The nanobody covers a face of a biotin-requiring enzyme from Roseovarius lutimaris that is built from the C-terminal stretch of the sequence shown, which may be just one domain, and a neighbouring strand and loop. The surface is hydrophobic in the middle, with charged side chains around the rim. No binding measurements enter this account; every structure and every effect is a prediction.

The target sequence is MVGTFYSRPSPDEPEFVSVGTQVEIGTPVCIIEVTKLFTTIESTKAGTVKAILAEDGQLVDYGQALFVID

The starting nanobody is QVQLQESGGGLVQAGDSLRLSCAASGRISSNYTMGWFRQAPGKEREFVAASTPGPIIIDSVKGRFTISRNNAKNTVYLQMNSLKPEDTAVYYCVALRKYRVDGVIILGEPDYWGQGTQVTVSS

Predicted complex (target, then binder):
Amino acid sequence: MVGTFYSRPSPDEPEFVSVGTQVEIGTPVCIIEVTKLFTTIESTKAGTVKAILAEDGQLVDYGQALFVID
Amino acid sequence: QVQLQESGGGLVQAGDSLRLSCAASGRISSNYTMGWFRQAPGKEREFVAASTPGPIIIDSVKGRFTISRNNAKNTVYLQMNSLKPEDTAVYYCVALRKYRVDGVIILGEPDYWGQGTQVTVSS
């Protein structure tokens, strides 16, 4: 298990990305929390977000796909 | 070289079920995962599902579609239940490149596409 997926930097802020967002390599797309340690995940693929594969607050596992970026 | 071959499409009534199959021939590297896209008339291709650990399905069909894999046959299945007219599309089997970051994966554009199988759901 990698941790908890968060789609926004905090509850009062907009989501990092939504379906249709253009991203570059380095664009923040989500946060993963493991035991109160928060890691911002930056895209390693440039393109358009075609799908977001986890919901805010969802537990995600090692090797789980979180985005389709095309 | 990889070839992807879909089967199982057809014409059905709303509420019916279909099971799509995709067999891969050739060597698929571990840097790819198999999945499904669909394209409805007049619309862009849309990601549907990927065969990953913790199988991935888009929200619009969650609870109705499931994806599964037979590793021995190198085959991926899309079980489509409670079909609706809005599910009408050409369904493409795909192999999506995996991009790894901090123990999780971003799926990129498909490098390999099947020829597509038509699914038509009449009301």
């Amino acid at each position: 298990m990698v941790g908890t997926f968060y789609s926004r930097p905090s509850p009062d802020e907009p989501e990092f990305v939504s379906v249709g967002t253009q991203v570059e390599i380095g664009t923040p797309v989500c946060i993963i929390e493991v035991t109160k340690l928060f890691t911002t995940i930056e895209s390693t693929k440039a393109g358009t977000v075609k799908a977001i594969l986890a919901e805010d607050g969802q537990l995600v596992d090692y090797g789980q796909a979180l985005f389709v970026i095309d | 070289q990889v070839q992807l071959q879909e089967s199982g499409g057809g014409l059905v009534q709303a509420g019916d079920s279909l099971r799509l199959s995709c067999a891969a021939s050739g060597r698929i590297s571990s840097n790819y995962t198999m999945g499904w896209f669909r394209q409805a008339p007049g619309k862009e291709r849309e990601f549907v599902a990927a065969s990953t650990p913790g199988p991935i399905i888009i929200d619009s069909v969650k609870g109705r579609f499931t994806i599964s894999r037979n590793n021995a046959k190198n085959t991926v299945y899309l079980q489509m239940n409670s079909l609706k007219p809005e599910d009408t599309a050409v369904y493409y089997c795909v192999a999506l490149r995996k991009y790894r970051v901090d123990g999780v994966i971003i799926l990129g554009e498909p490098d390999y596409w099947g020829q597509g199988t038509q699914v038509t759901v009449s009301s």

Numbering runs sequentially along each chain, with no antibody scheme. In the starting model, CDR3 lies along the target like an extra strand, with binder G103, I105 and L107 hydrogen-bonding, main chain to main chain, to target G63, Q64, L66, F67 and I69. Binder F47 rests on target A51 and V68, and binder E44 and E109 form salt bridges with target K50 and K45, respectively. Each step mutates the template, meaning the best design so far, and is compared with it.

The first step is D102G/G108S, and predicted affinity falls sharply. Both CDR3 residues have only glancing contacts beforehand, D102 with target T39 and I41, and G108 with target K45, V68 and I69. The mutant cannot be placed with confidence, and the loss cannot be assigned to either mutation. The starting design remains the template.

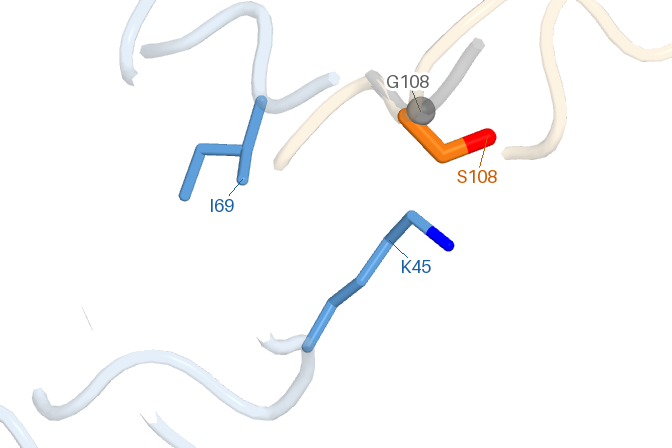
G108S near target K45 and I69, with the old side chain in gray, the new one in orange and target residues in blue. Dashes in these pictures mark polar contacts in a single prediction; a bond that most other predictions lack is treated as absent in the text.

With P53I/L107W, computed binding goes down. P53, in CDR2, has no stable contact, whereas L107 sits against target A65 and V68 and pairs its backbone with F67 and I69. Tryptophan may be too bulky there, but with two mutations and no reliable model of the complex, that is conjecture. Neither is kept.

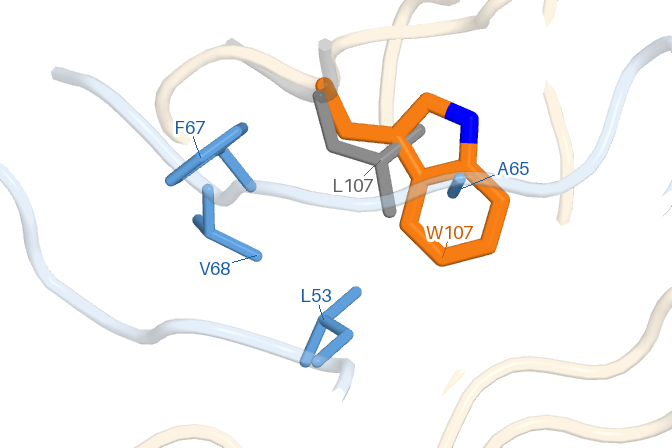
L107W beside target L53, A65, F67 and V68.

Step three tries P53N, and predicted affinity rises. Where proline makes no lasting contact, asparagine hydrogen-bonds to the backbone of target G63. A small polar side chain suits exposed main chain, though removing the proline could also let CDR2 relax. P53N joins the template.

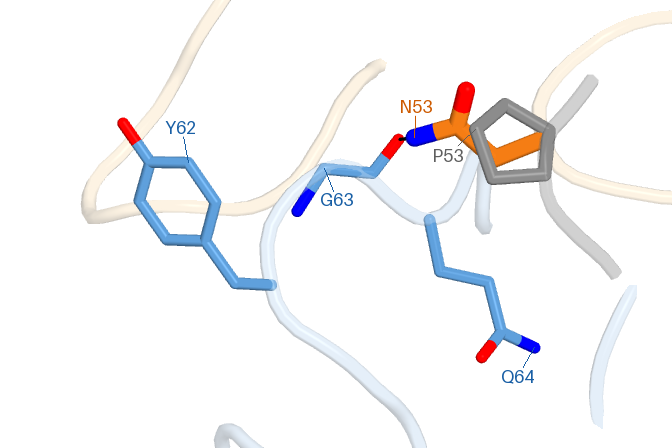
P53N next to target Y62, G63 and Q64.

L107I/G108S sends computed binding steeply down. The pair alters the leucine lying on target A65 and V68 and the glycine skimming K45, I69 and D70, and no convincing binding mode survives. G108S has now featured in two large losses, each time with a partner, so its own share is unsettled. The template stands.

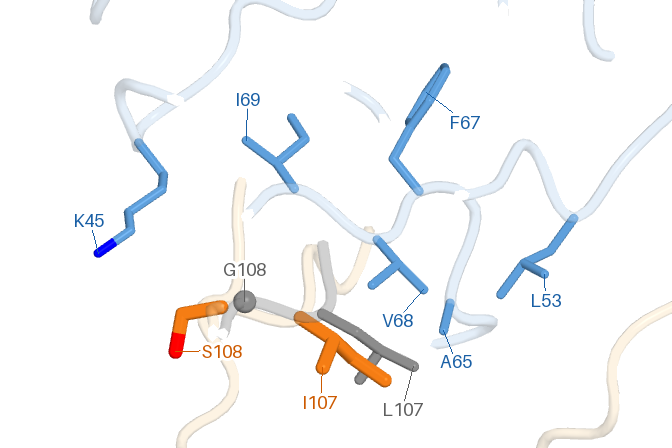
L107I/G108S with target K45, L53, A65, F67, V68 and I69.

N53S leaves predicted affinity essentially level. Serine gives up the hydrogen bond to target G63 and finds no consistent replacement. That bond therefore seems worth little, and the earlier gain may owe more to replacing proline with a small, adaptable residue. The template keeps N53.

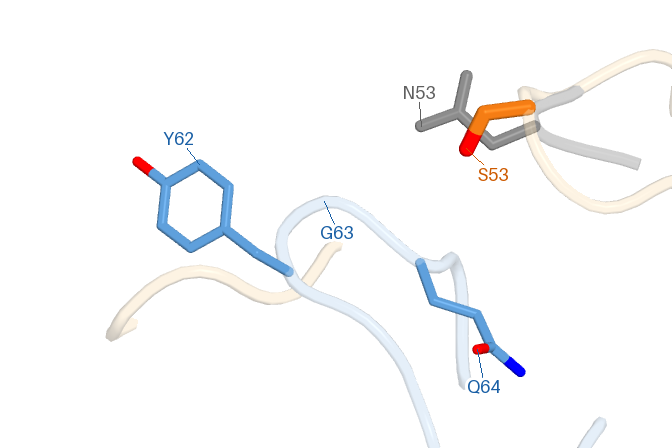
N53S near target Y62, G63 and Q64.

Next comes V101H, and computed binding drops a long way. In the template this CDR3 valine nestles against target I41 and T44; with histidine, the position of the nanobody becomes uncertain. A larger, more polar ring is probably a poor substitute for a compact aliphatic group on that patch. Valine stays.

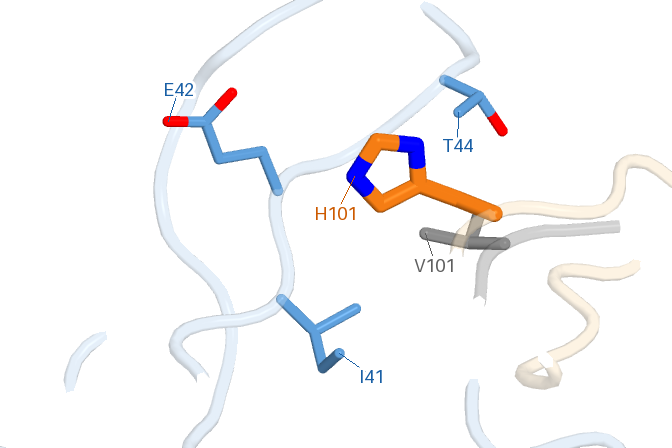
V101H facing target I41, E42 and T44.

With D102N, computed binding hardly moves. The aspartate leans on target I41, while the asparagine only brushes M1, T39 and I41, and the salt bridge from binder E109 to target K45 disappears. Neither the charge at 102 nor that bridge appears essential. With no gain, D102 is retained.

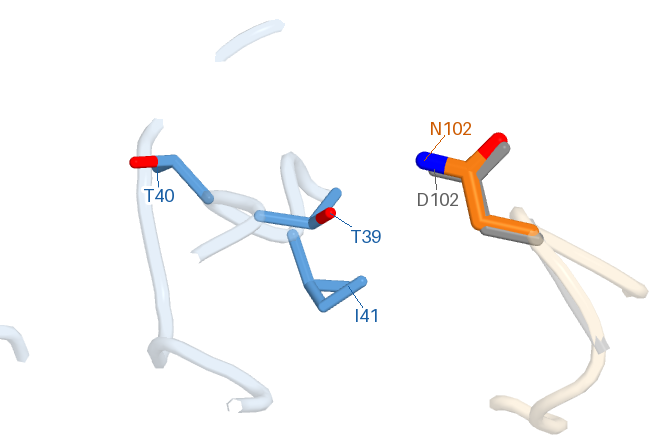
D102N alongside target T39, T40 and I41.

Step eight makes G108S on its own, and predicted affinity falls heavily. Glycine just grazes target K45, I69 and D70, yet serine leaves no trustworthy model of the complex. This mutation could thus account for both earlier losses that included it. Such light contacts do not explain the effect; perhaps the loop needs glycine's backbone freedom or its close approach to the target. G108 remains.

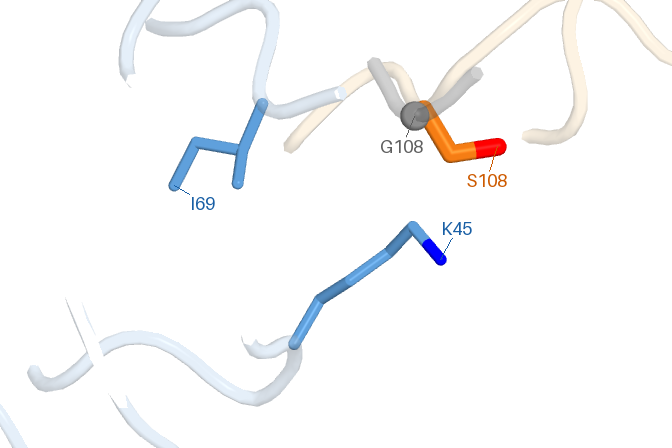
G108S close to target K45 and I69.

For E109P, predicted affinity rises sharply. The glutamate forms a salt bridge with target K45 but also lies against the acidic D70. Proline packs against both, and the framework engages further: binder F37 reaches target V68 and D70, and binder R45 makes a hydrogen bond involving main chain with target K50. Binder I106 loses touch with target I69. Removing a negative charge beside D70 and stiffening this end of CDR3 plausibly outweigh the lost bridge. E109P is carried forward.

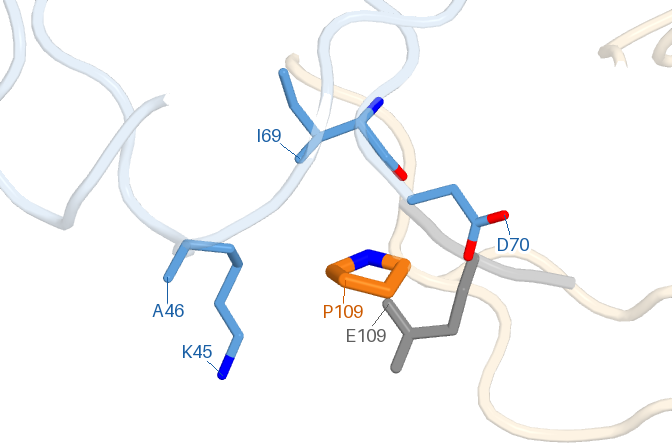
E109P among target K45, A46, I69 and D70.

Computed binding goes far down with I105M/G108Y. Methionine preserves the isoleucine's contacts with target G63 and A65 and its backbone bonds to Q64 and L66. Tyrosine adds hydrogen bonds to target S43 and T44 and lies against K45 and I69. However, binder D102, P109 and P110 lose contact with target I41, K45 and D70, respectively. A side chain at 108 may wedge the loop out of place, although the methionine could contribute too. Both are discarded.

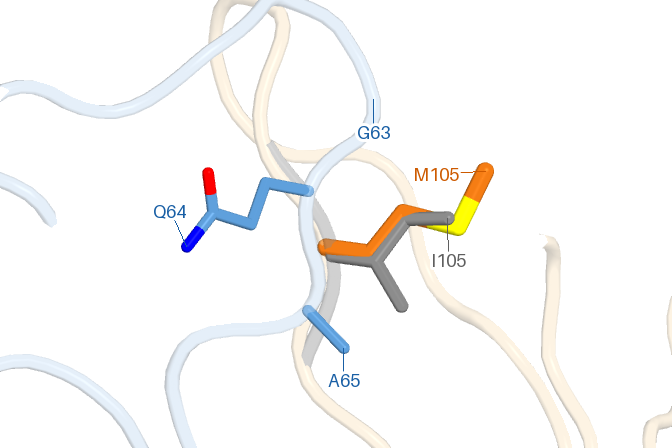
I105M against target G63, Q64 and A65.

Step eleven pairs P55G/R100L, and computed binding goes up. Position 55 in CDR2 has no persistent target contact as either residue. In CDR3, an unengaged arginine becomes a leucine resting on target Y62, a natural partner for an aliphatic side chain. Binder N53 also gains a hydrogen bond to the backbone of target A65. The new packing and a more flexible CDR2 could each help, and both mutations enter the template.

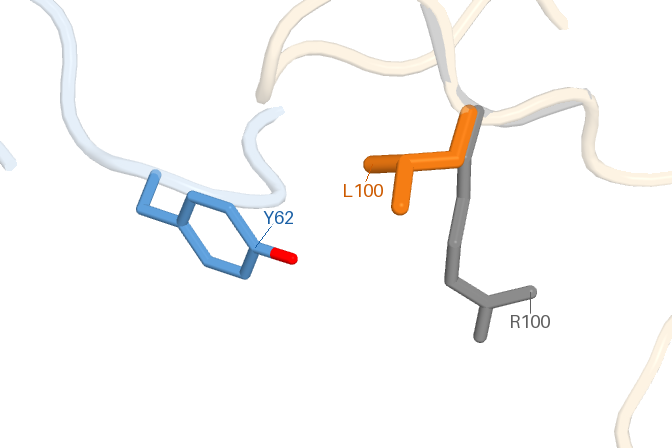
R100L beside target Y62.

Predicted affinity falls with V104A. Valine spans target I41 and L66, while alanine reaches only L66, presumably leaving a hydrophobic gap. Binder F37 also comes off target V68, and binder N53 trades its bond to target G63 for contact with A65. Binder D59 moves away from the like-charged target E55, but that evidently does not compensate. V104 is kept.

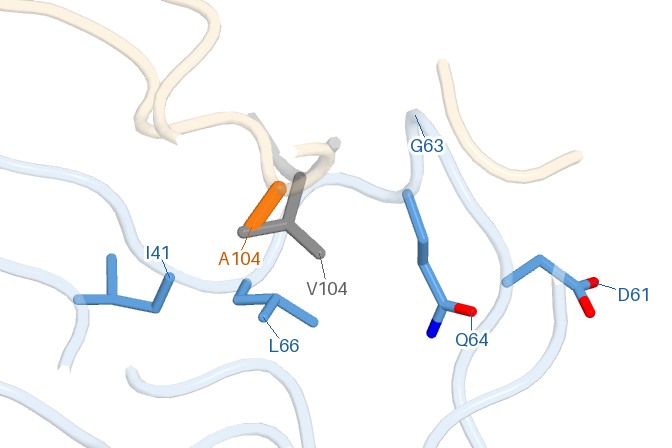
V104A with target I41, D61, G63, Q64 and L66.

G103A also brings computed binding down. The backbone hydrogen bond to target G63 persists, the new methyl meets target Y62, and binder N53 picks up contact with target Q64. The contacts offer no reason for the loss; the turn may prefer a conformation that glycine adopts more easily. The template is unchanged.

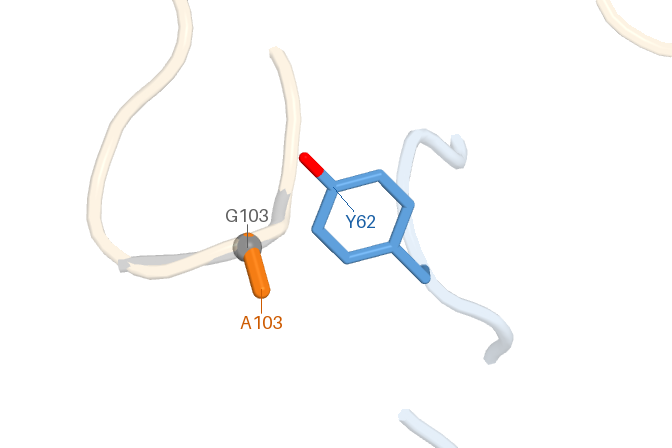
G103A next to target Y62.

Step fourteen isolates L107I, and the fall in predicted affinity is large. Isoleucine still touches target A65 and V68 and keeps the backbone bonds to F67 and I69. Farther off, binder N53, I105 and I106 gain some packing, but binder F37 loses target V68, and binder R45 and N53 lose their bonds to target K50 and G63. Branching at the beta carbon may alter how the whole nanobody seats. Leucine stays.

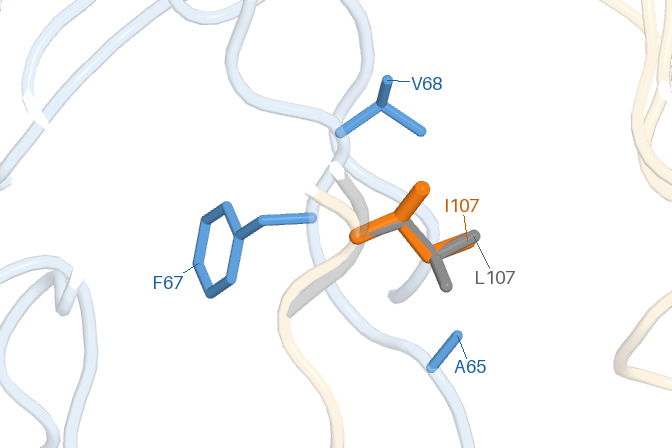
L107I over target A65, F67 and V68.

With L100G/V101L, computed binding plunges. Glycine removes the side chain that covers target Y62, leucine enlarges the one on target I41, and the complex can no longer be modelled with confidence. Either could be responsible, although the result is consistent with V101H in suggesting limited room at 101. The pair is dropped.

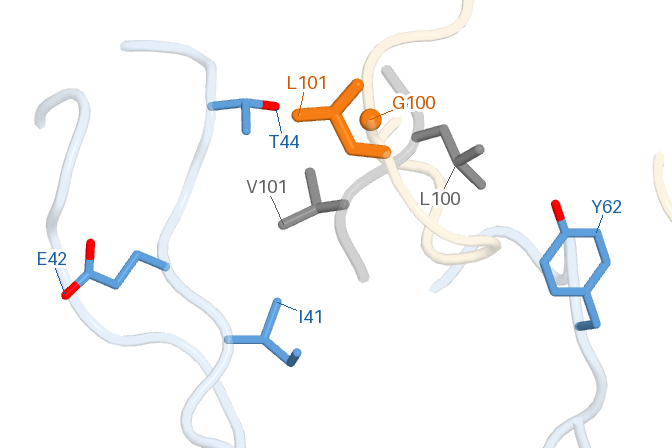
L100G/V101L near target I41, E42, T44 and Y62.

L96E/I105D produces a steep fall in predicted affinity. L96, at the base of CDR3, only skims target V68, and its replacement forms a salt bridge with target K45. Aspartate at 105 holds the backbone pairing and the contact with target A65 but no longer covers G63. Despite a few new contacts through binder L100 and I106, binder F37 leaves target V68 and D70, and binder R45 loses its bond to K50. Bringing carboxylates onto a largely nonpolar surface probably costs more than the bridge returns. Neither mutation is adopted.

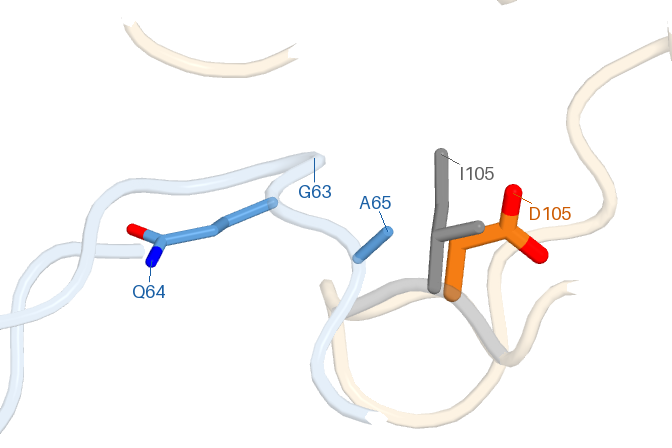
I105D by target G63, Q64 and A65.

Step seventeen is I105V/P109E, and computed binding goes down by a wide margin. Valine reproduces the contacts of I105. Glutamate restores the salt bridge with target K45 but gives up proline's packing, including that on I69 and D70. Binder F37 detaches from target V68 and D70, and the bridge from binder E44 to target K50 breaks. Undoing E109P is the likely cause, given its earlier effect alone, though a cost from valine is not excluded. The template holds.

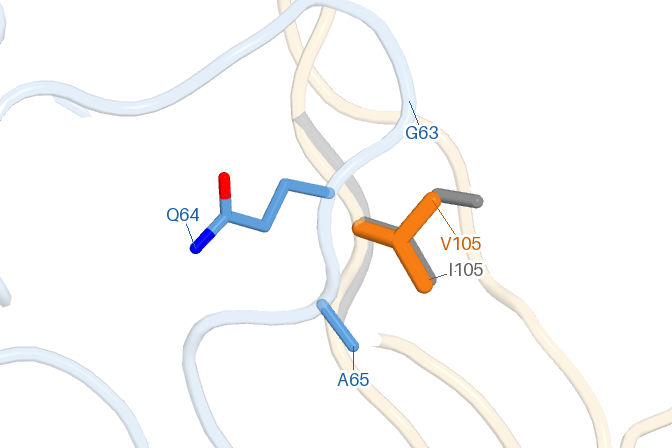
I105V alongside target G63, Q64 and A65.

Under L107K, predicted affinity falls a great deal. The leucine on target A65 and V68 gives way to a charged side chain, and no dependable placement of the nanobody emerges. Burying lysine there would be costly, and together with L107I this suggests that both hydrophobicity and shape matter. L107 is retained.

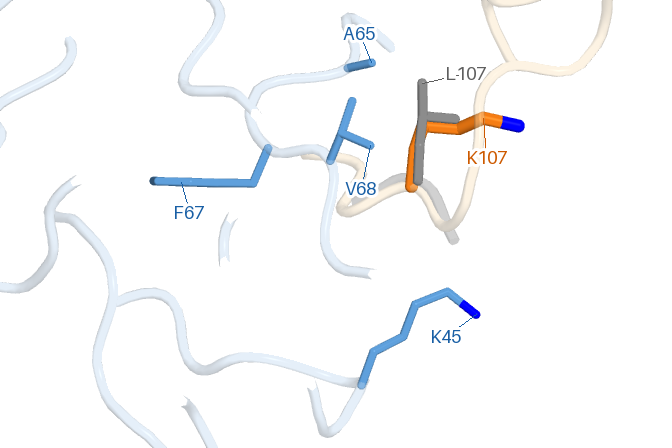
L107K with target K45, A65, F67 and V68.

With N53H, computed binding goes down. Asparagine bonds to the backbone of target G63 and A65; histidine keeps only the G63 bond and leans on Q64. Since serine did about as well as asparagine with no such bond on an earlier template, the ring's bulk is a likelier cause than the missing bond. N53 stays.

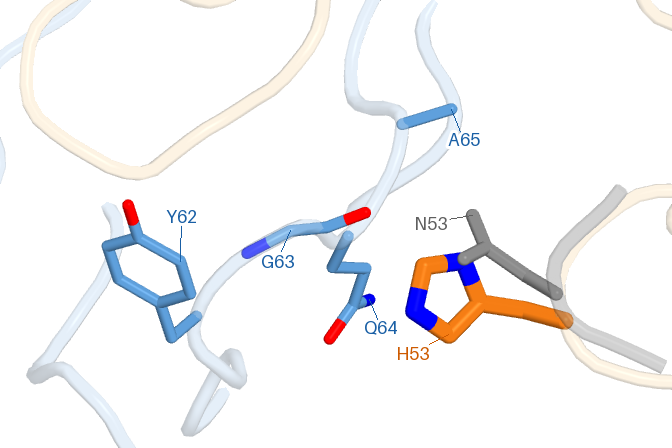
N53H near target Y62, G63, Q64 and A65.

The best design overall is the template from step eleven, carrying P53N/P55G/R100L/E109P. Its predicted affinity is far above that of the start, and its interface is modelled with confidence.

Its sequence is QVQLQESGGGLVQAGDSLRLSCAASGRISSNYTMGWFRQAPGKEREFVAASTNGGIIIDSVKGRFTISRNNAKNTVYLQMNSLKPEDTAVYYCVALRKYLVDGVIILGPPDYWGQGTQVTVSS

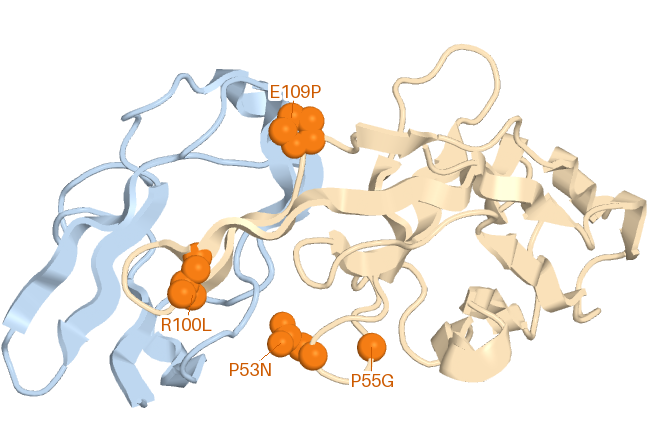
The whole final complex, with the target in pale blue, the binder in pale orange and the side chains that differ from the start as orange spheres.

For this target, the predictions favor a CDR3 that pairs its backbone with the stretch from target G63 to I69 and presents well-fitted aliphatic side chains. These are leucine at binder 107 over target A65 and V68, valines at 101 and 104 against I41, with 104 also reaching L66, and isoleucines at 105 and 106, on A65 and F67 respectively. Glycine is preferred at 103 and especially at 108. Proline at 109 suits target K45, I69 and D70 and comes with closer framework contact through binder F37 and R45, alongside the existing E44 and F47. Binder 53 does best with a small polar residue, and leucine at 100 on target Y62 is favored together with glycine at 55.

The same predictions argue against side chains at the two CDR3 glycines, larger residues at 101, a smaller one at 104, and beta-branching or charge at 107. They also discourage adding acidic residues to reach target K45: a salt bridge there repeatedly accompanies weaker computed binding than a close, uncharged fit.